# Side-chain replacements in a nanobody against a DUF7793 protein

The target was a DUF7793 domain-containing protein from Flavobacterium.

Target sequence: MIFYENELFILSISNSIISLEFKSKTVINLSAAQNIVATRLQLQAKKVYPLFLDMRGVTDSDKAGRDYLAQYGFMLTKAVVIVVNPGVSSVITSFYLKRYTAEVPVKVFTEKLKAMEFLNTFI

Starting nanobody, numbered sequentially rather than by an antibody scheme: QVKLQESGGGLVQPGGSLRLSCASSVPLSNFNVMGWYRQAPGKQRELVAGITSSGRTAYADSVKGRFTISRDDAKNTVFLQMNSLTTEDTAVYYCNAIMDVSGRLQNYWGQGTQVTVSS

In silico complex, binder last:
Amino acid sequence: MIFYENELFILSISNSIISLEFKSKTVINLSAAQNIVATRLQLQAKKVYPLFLDMRGVTDSDKAGRDYLAQYGFMLTKAVVIVVNPGVSSVITSFYLKRYTAEVPVKVFTEKLKAMEFLNTFI
Amino acid sequence: QVKLQESGGGLVQPGGSLRLSCASSVPLSNFNVMGWYRQAPGKQRELVAGITSSGRTAYADSVKGRFTISRDDAKNTVFLQMNSLTTEDTAVYYCNAIMDVSGRLQNYWGQGTQVTVSS
């Protein structure tokens, strides 16, 4: 089990799942995207996990941040679920996924419990 | 230079209690997270409890309801209150802290304190 928090997000690894939840009013620019990926990969210590990603706290992004996450954001994952609200986080997520060349299953949800149910099938 | 020093370990009977302390040479606000790990002989080191700079806590399932992590920023000290101890809690307990230094996570470890739960 791992537990971590910075000014952008809360991250935990438990029950063989890595969860990353963005804090409210988070903006995904290049610096933030680099921090997100570098922190997650360091905490994973080369181990591969199913990723639960809660994007509901994200209120804005720029192209450089989205491009960075599309290229590097799914490294060391087996599958990804993304939780969004209708509106900004959903739109940001759709732009992000347009640039992703999927090597692992990725699915978007509006309900946290349903996202976790799906992700548990990849433990 | 960051230094962590544990204290409060010892021998206790099953059902008993111990309180571990971890003193930091720097303000606790420098760390993203502090926690207690334990390692029993022949087993991997495992996280027992963690506490973040904002006061969020997390616990291993095996200790939920029995152990409580807390921090005293004025004393630069993190505590682990351990109640209802069983022989399965016998281990060396390590204090850990993680600090983000220019994008690189640095881990700091204490030397450990032995906890022995035995009749």

All structures and binding outcomes described here were predicted by computation, and none was measured in an experiment.

## N32L and R56M

The first design combined N32L in CDR1 with R56M in CDR2 and was predicted to bind far worse than its parent, the starting nanobody. N32 had lain against target Y4, hydrogen bonding to it and to the backbone of target E5. R56 had rested on target F3 and I10 and formed a salt bridge with E5. Leucine and methionine offer nonpolar bulk but cannot reproduce those polar interactions, which may explain the loss. The variant could not be placed reliably on the target, so its own contacts were unknown.

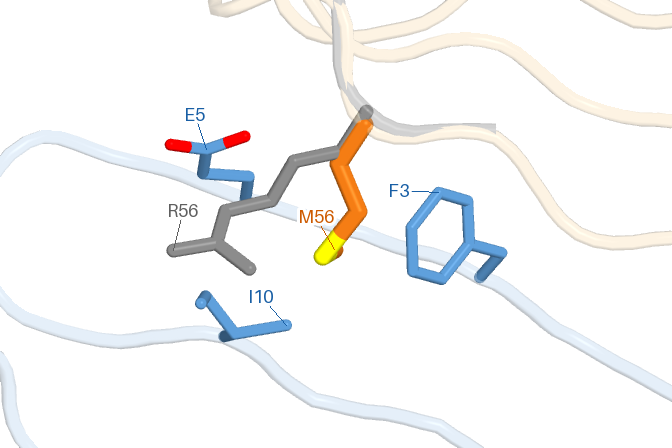
R56M laid onto the parent's pose near target F3, E5 and I10, with the old side chain gray, the new one orange and target residues blue. Each close-up shows one of several predicted models, with close polar atoms joined by dashes; the discussion ignores those that don't recur across predictions.

## R56W and R104D

Pairing R56W with R104D in CDR3 gave a much poorer predicted binder. Tryptophan might cover target F3 and I10, but it lacks the charge that had paired R56 with E5. R104 had only grazed target Q42, and aspartate reversed its charge. No dependable pose emerged, and the two effects could not be separated.

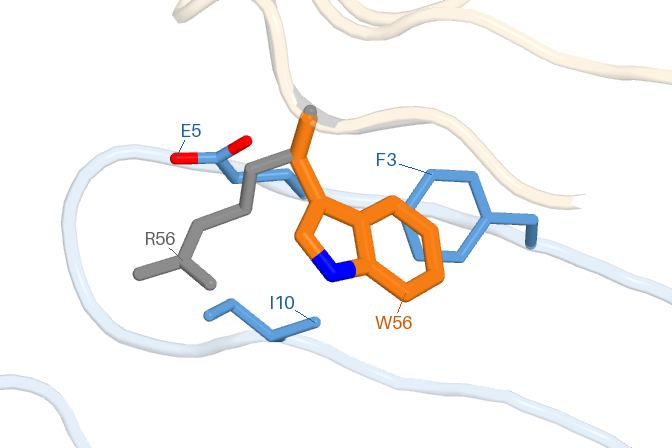
R56W superimposed on the parent's pose, beside target F3, E5 and I10.

## N32E and S54T

The replacements N32E and S54T were predicted to destabilize the complex severely. In the parent, N32 had hydrogen bonded to target Y4 and the E5 backbone, while S54 in CDR2 had also bonded to E5. Glutamate removed a hydrogen bond donor and could have brought like charges together, and threonine's extra methyl group may have crowded the site. Without a trustworthy model of the variant, both remained inferences.

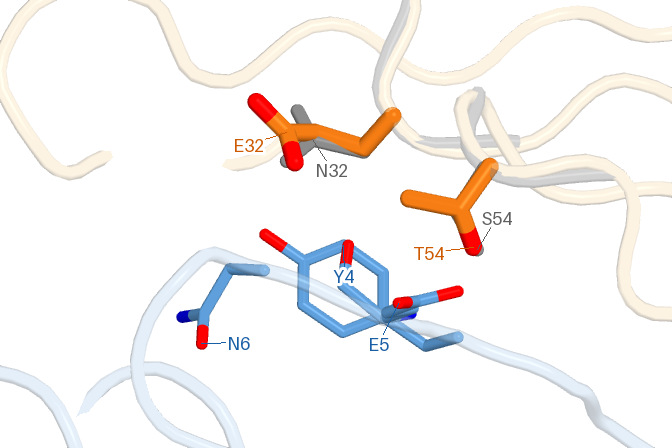
N32E and S54T overlaid on the parent's pose, with target Y4, E5 and N6.

## S102G and R104I

A design carrying S102G and R104I, both in CDR3, outperformed the parent in silico. The contacts did not explain why. Position 102 made no steady contact before or after, position 104 still only brushed target Q42, and binder R56 even lost its packing against target F3. A change in the loop's preferred shape was one possibility. Both replacements were carried forward in the new parent.

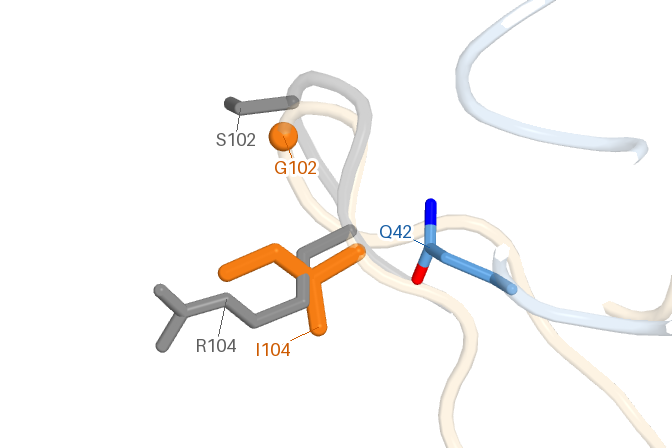
R104I and S102G, shown with target Q42.

## S54T and D100E

On this background, S54T with D100E was predicted to diminish binding sharply. S54 had supplied a hydrogen bond to target E5, whereas D100 in CDR3 had made only glancing contact with target Y4 and N35. Both replacements kept the functional group and added a carbon, yet no reliable pose resulted. The recurrence of S54T in a large loss suggested limited room near E5, although it was never tested alone.

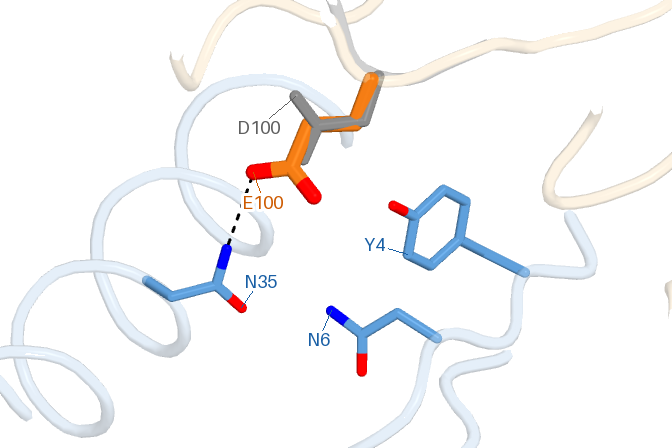
D100E, shown with target Y4, N6 and N35.

## T52I and L105G

With T52I in CDR2 and L105G in CDR3, the nanobody underperformed by a wide margin in silico. T52 had packed against target F3 and E5 and hydrogen bonded to E5, a bond that an isoleucine side chain cannot make. L105 had nestled among target Y4, Q42 and L43, spanning a strand and a helix, and glycine removed that side chain entirely. Either loss could account for the absence of a well-defined complex.

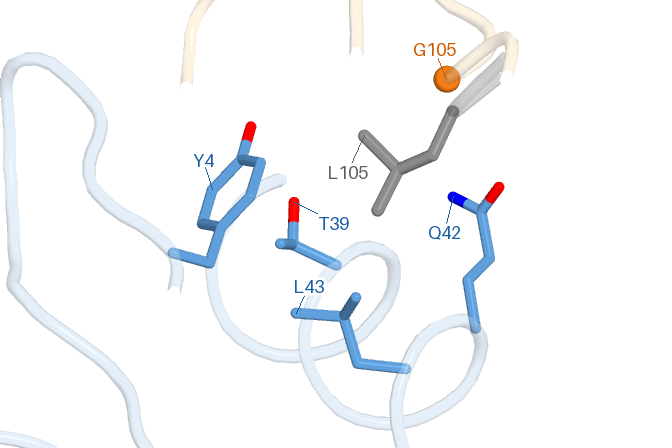
L105G placed on the parent's pose, among target Y4, T39, Q42 and L43.

## R56E and L105R

The design bearing R56E and L105R was predicted to bind much worse. R56, which lay against target I10 in this parent, became an acid in the neighbourhood of target E5. At 105, a long, charged side chain replaced a leucine that had contacted target Y4, Q42 and L43. Repulsion and the cost of burying a charge were plausible causes, though the variant's placement was too uncertain to show either.

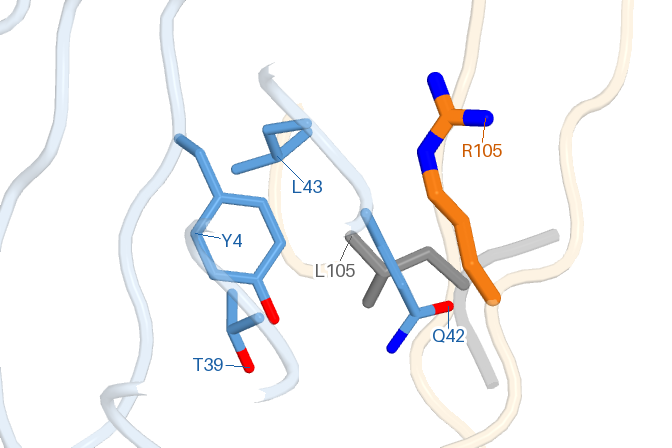
L105R mapped onto the parent's pose, with target Y4, T39, Q42 and L43.

## R56Y and T57V

The adjacent CDR2 replacements R56Y and T57V produced a far poorer predicted binder. Tyrosine exchanged the flexible, positive side chain beside target I10 for a rigid, neutral ring. Valine kept the shape of T57, which had scarcely reached target F3, but removed its hydroxyl. No convincing pose was found, suggesting that added nonpolar character here did not make up for the lost polar groups.

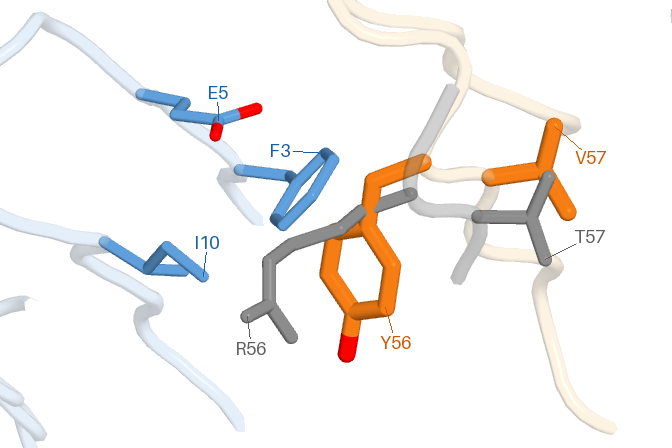
R56Y and T57V near target F3, E5 and I10.

## T52V and G103A

Together, T52V and G103A were predicted to destabilize the complex greatly. Valine resembles threonine in size but lacks the hydroxyl with which T52 could bond to target E5. G103 in CDR3 had made a backbone hydrogen bond to target Q42, and alanine may have disfavored the loop geometry behind it. The design yielded no reliable structure to distinguish these explanations.

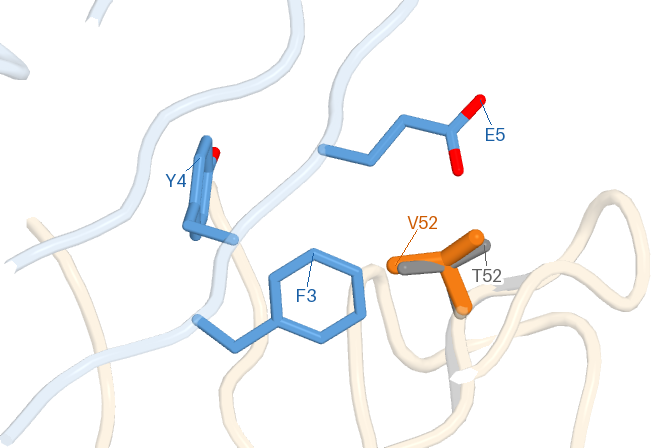
T52V laid onto the parent's pose, beside target F3, Y4 and E5.

## A58N and I98A

Introducing A58N in CDR2 and I98A in CDR3 was predicted to diminish binding heavily. Each original residue had met an aromatic ring of the target, A58 at F3 and I98 at Y4. Asparagine put a short polar group at the first site, and alanine withdrew most of the nonpolar surface from the second. Poorer coverage of the rings was a reasonable inference, although the new contacts could not be established.

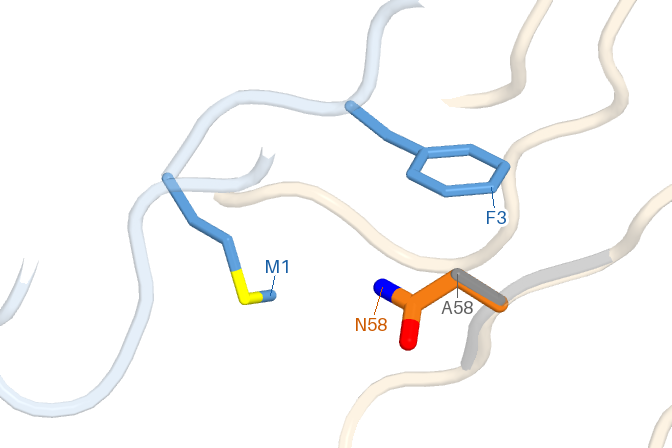
A58N superimposed on the parent's pose, near target M1 and F3.

## G50R and L105V

The G50R and L105V design underperformed badly in silico. G50 in CDR2 had been just within reach of target F3, and there may have been no space for arginine. Valine kept position 105 nonpolar but, being shorter, might not have spanned target Y4, Q42 and L43 as leucine had. The modelling settled on no credible arrangement.

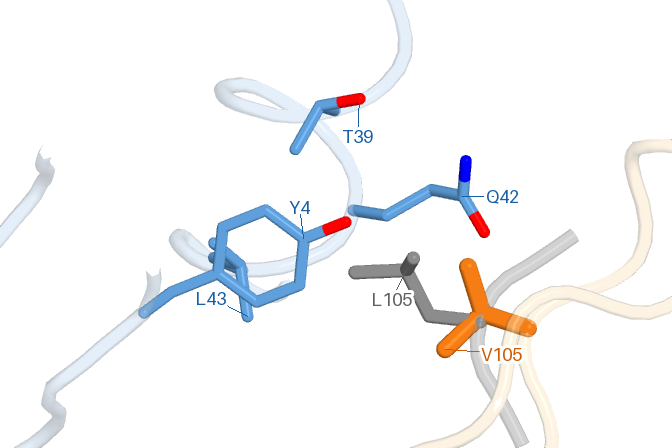
L105V overlaid on the parent's pose, with target Y4, T39, Q42 and L43.

## R56N and L105F

Combining R56N with L105F gave a nanobody predicted to bind far worse. Asparagine is neutral and was probably too short to reach target I10 as R56 had. Phenylalanine is hydrophobic, but its broad ring may have fitted poorly between target Y4 and the helix bearing Q42 and L43. Again, no dependable pose was available to check this.

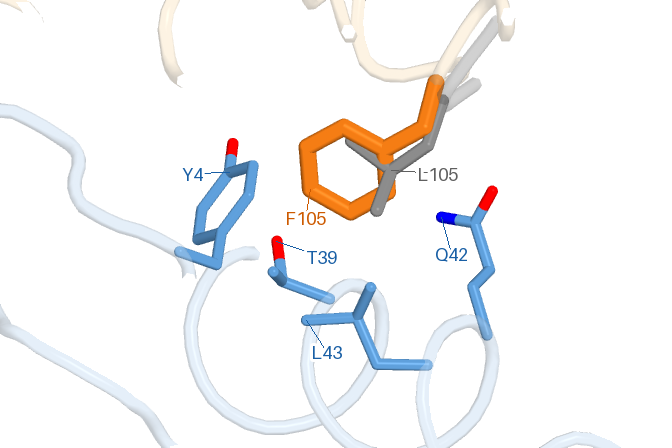
L105F placed on the parent's pose, among target Y4, T39, Q42 and L43.

## S53R and A58K

Two CDR2 replacements, S53R and A58K, were predicted to boost binding. Neither serine nor arginine at 53 made a persistent target contact. K58 retained alanine's packing against target F3 and extended it to S12, consistent with lysine's long hydrocarbon stem lying across the strands. Added positive charge might also have suited the region around target E5, so the gain could not be assigned to K58 alone. This design became the parent, retaining S102G and R104I.

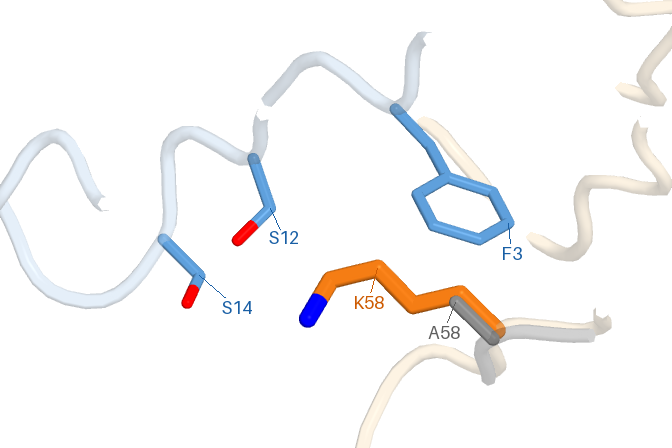
A58K beside target F3, S12 and S14.

## R56G and G103K

The design with R56G and G103K was a much poorer predicted binder than its new parent. R56 there had packed against target F3 and I10 and formed the salt bridge with E5, whereas G56 merely skimmed F3. K103 preserved the backbone hydrogen bond to target Q42. The contacts therefore pointed toward the missing arginine, without excluding a cost from lysine.

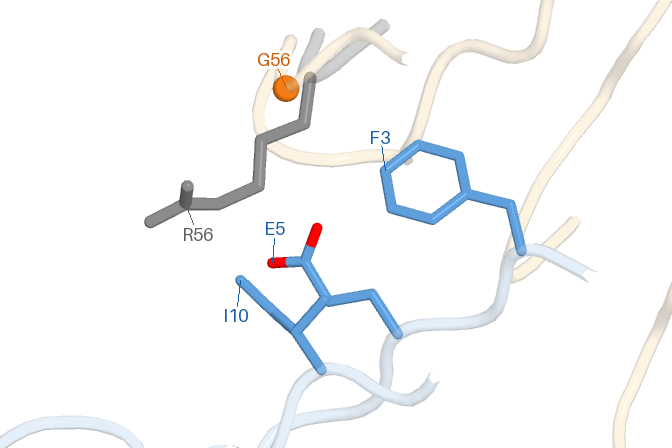
R56G, shown with target F3, E5 and I10.

## T57Y and L105T

T57Y together with L105T was predicted to destabilize the complex substantially. Y57, like threonine before it, hardly touched target F3. T105 kept the backbone hydrogen bond to target Q42 but lost leucine's packing against Y4, Q42 and L43. Binder D100 gained a hydrogen bond and packing with target Y4, which apparently did not compensate. The likeliest reading was that position 105 needed its side-chain contacts as well as its backbone bond.

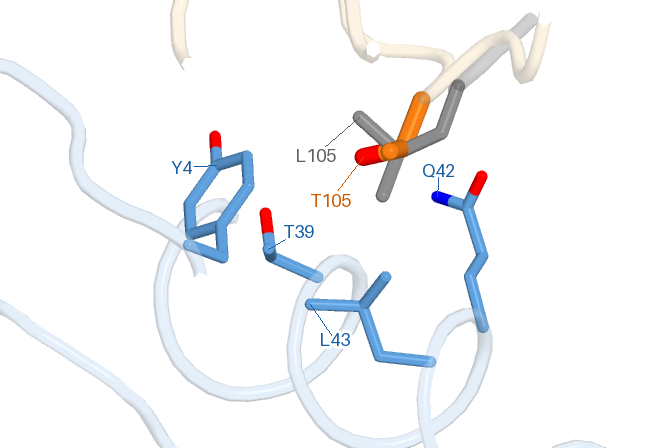
L105T among target Y4, T39, Q42 and L43.

## The design carrying S53R, A58K, S102G and R104I

The best design overall carried S53R, A58K, S102G and R104I. It was predicted to bind far better than the starting nanobody, and its interface was modelled with confidence.

Final sequence: QVKLQESGGGLVQPGGSLRLSCASSVPLSNFNVMGWYRQAPGKQRELVAGITRSGRTKYADSVKGRFTISRDDAKNTVFLQMNSLTTEDTAVYYCNAIMDVGGILQNYWGQGTQVTVSS

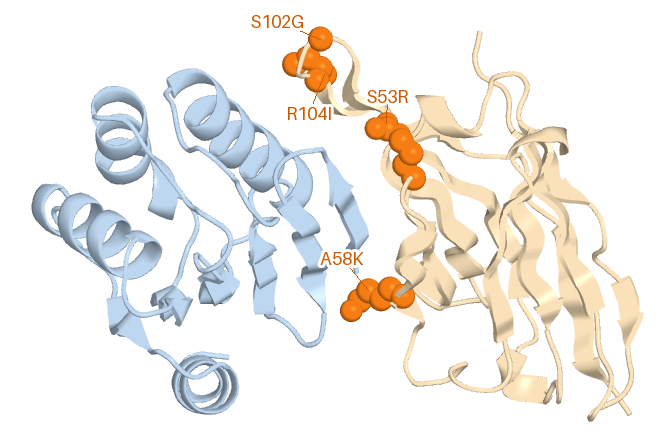
The whole final complex, with the target pale blue, the binder pale orange and the side chains that differ from the start as orange spheres.

The predictions favored a binder that covered target F3 and Y4 while meeting E5 with polar partners. In CDR1, this meant an amide at N32 bonding to Y4 and the E5 backbone, and a nonpolar V33 against both rings. In CDR2, it meant small hydroxyl side chains at T52 and S54 for E5, and an arginine at 56 that combined a salt bridge with packing on F3 and I10. The long side chain of K58 reached F3 and S12, while framework L47 met target M1. In CDR3, the favored arrangement placed nonpolar I98 on Y4 and a leucine at 105 between Y4, Q42 and L43, with the backbones of G103 and L105 bonding to Q42.

The predictions disfavored designs that removed the charge at binder position 56, changed the size or polarity of L105, or disturbed the hydrogen-bonding residues around target E5. Because replacements always came in pairs, these preferences remained inferences about individual positions. Both predicted gains left those central residues intact and altered positions beside them.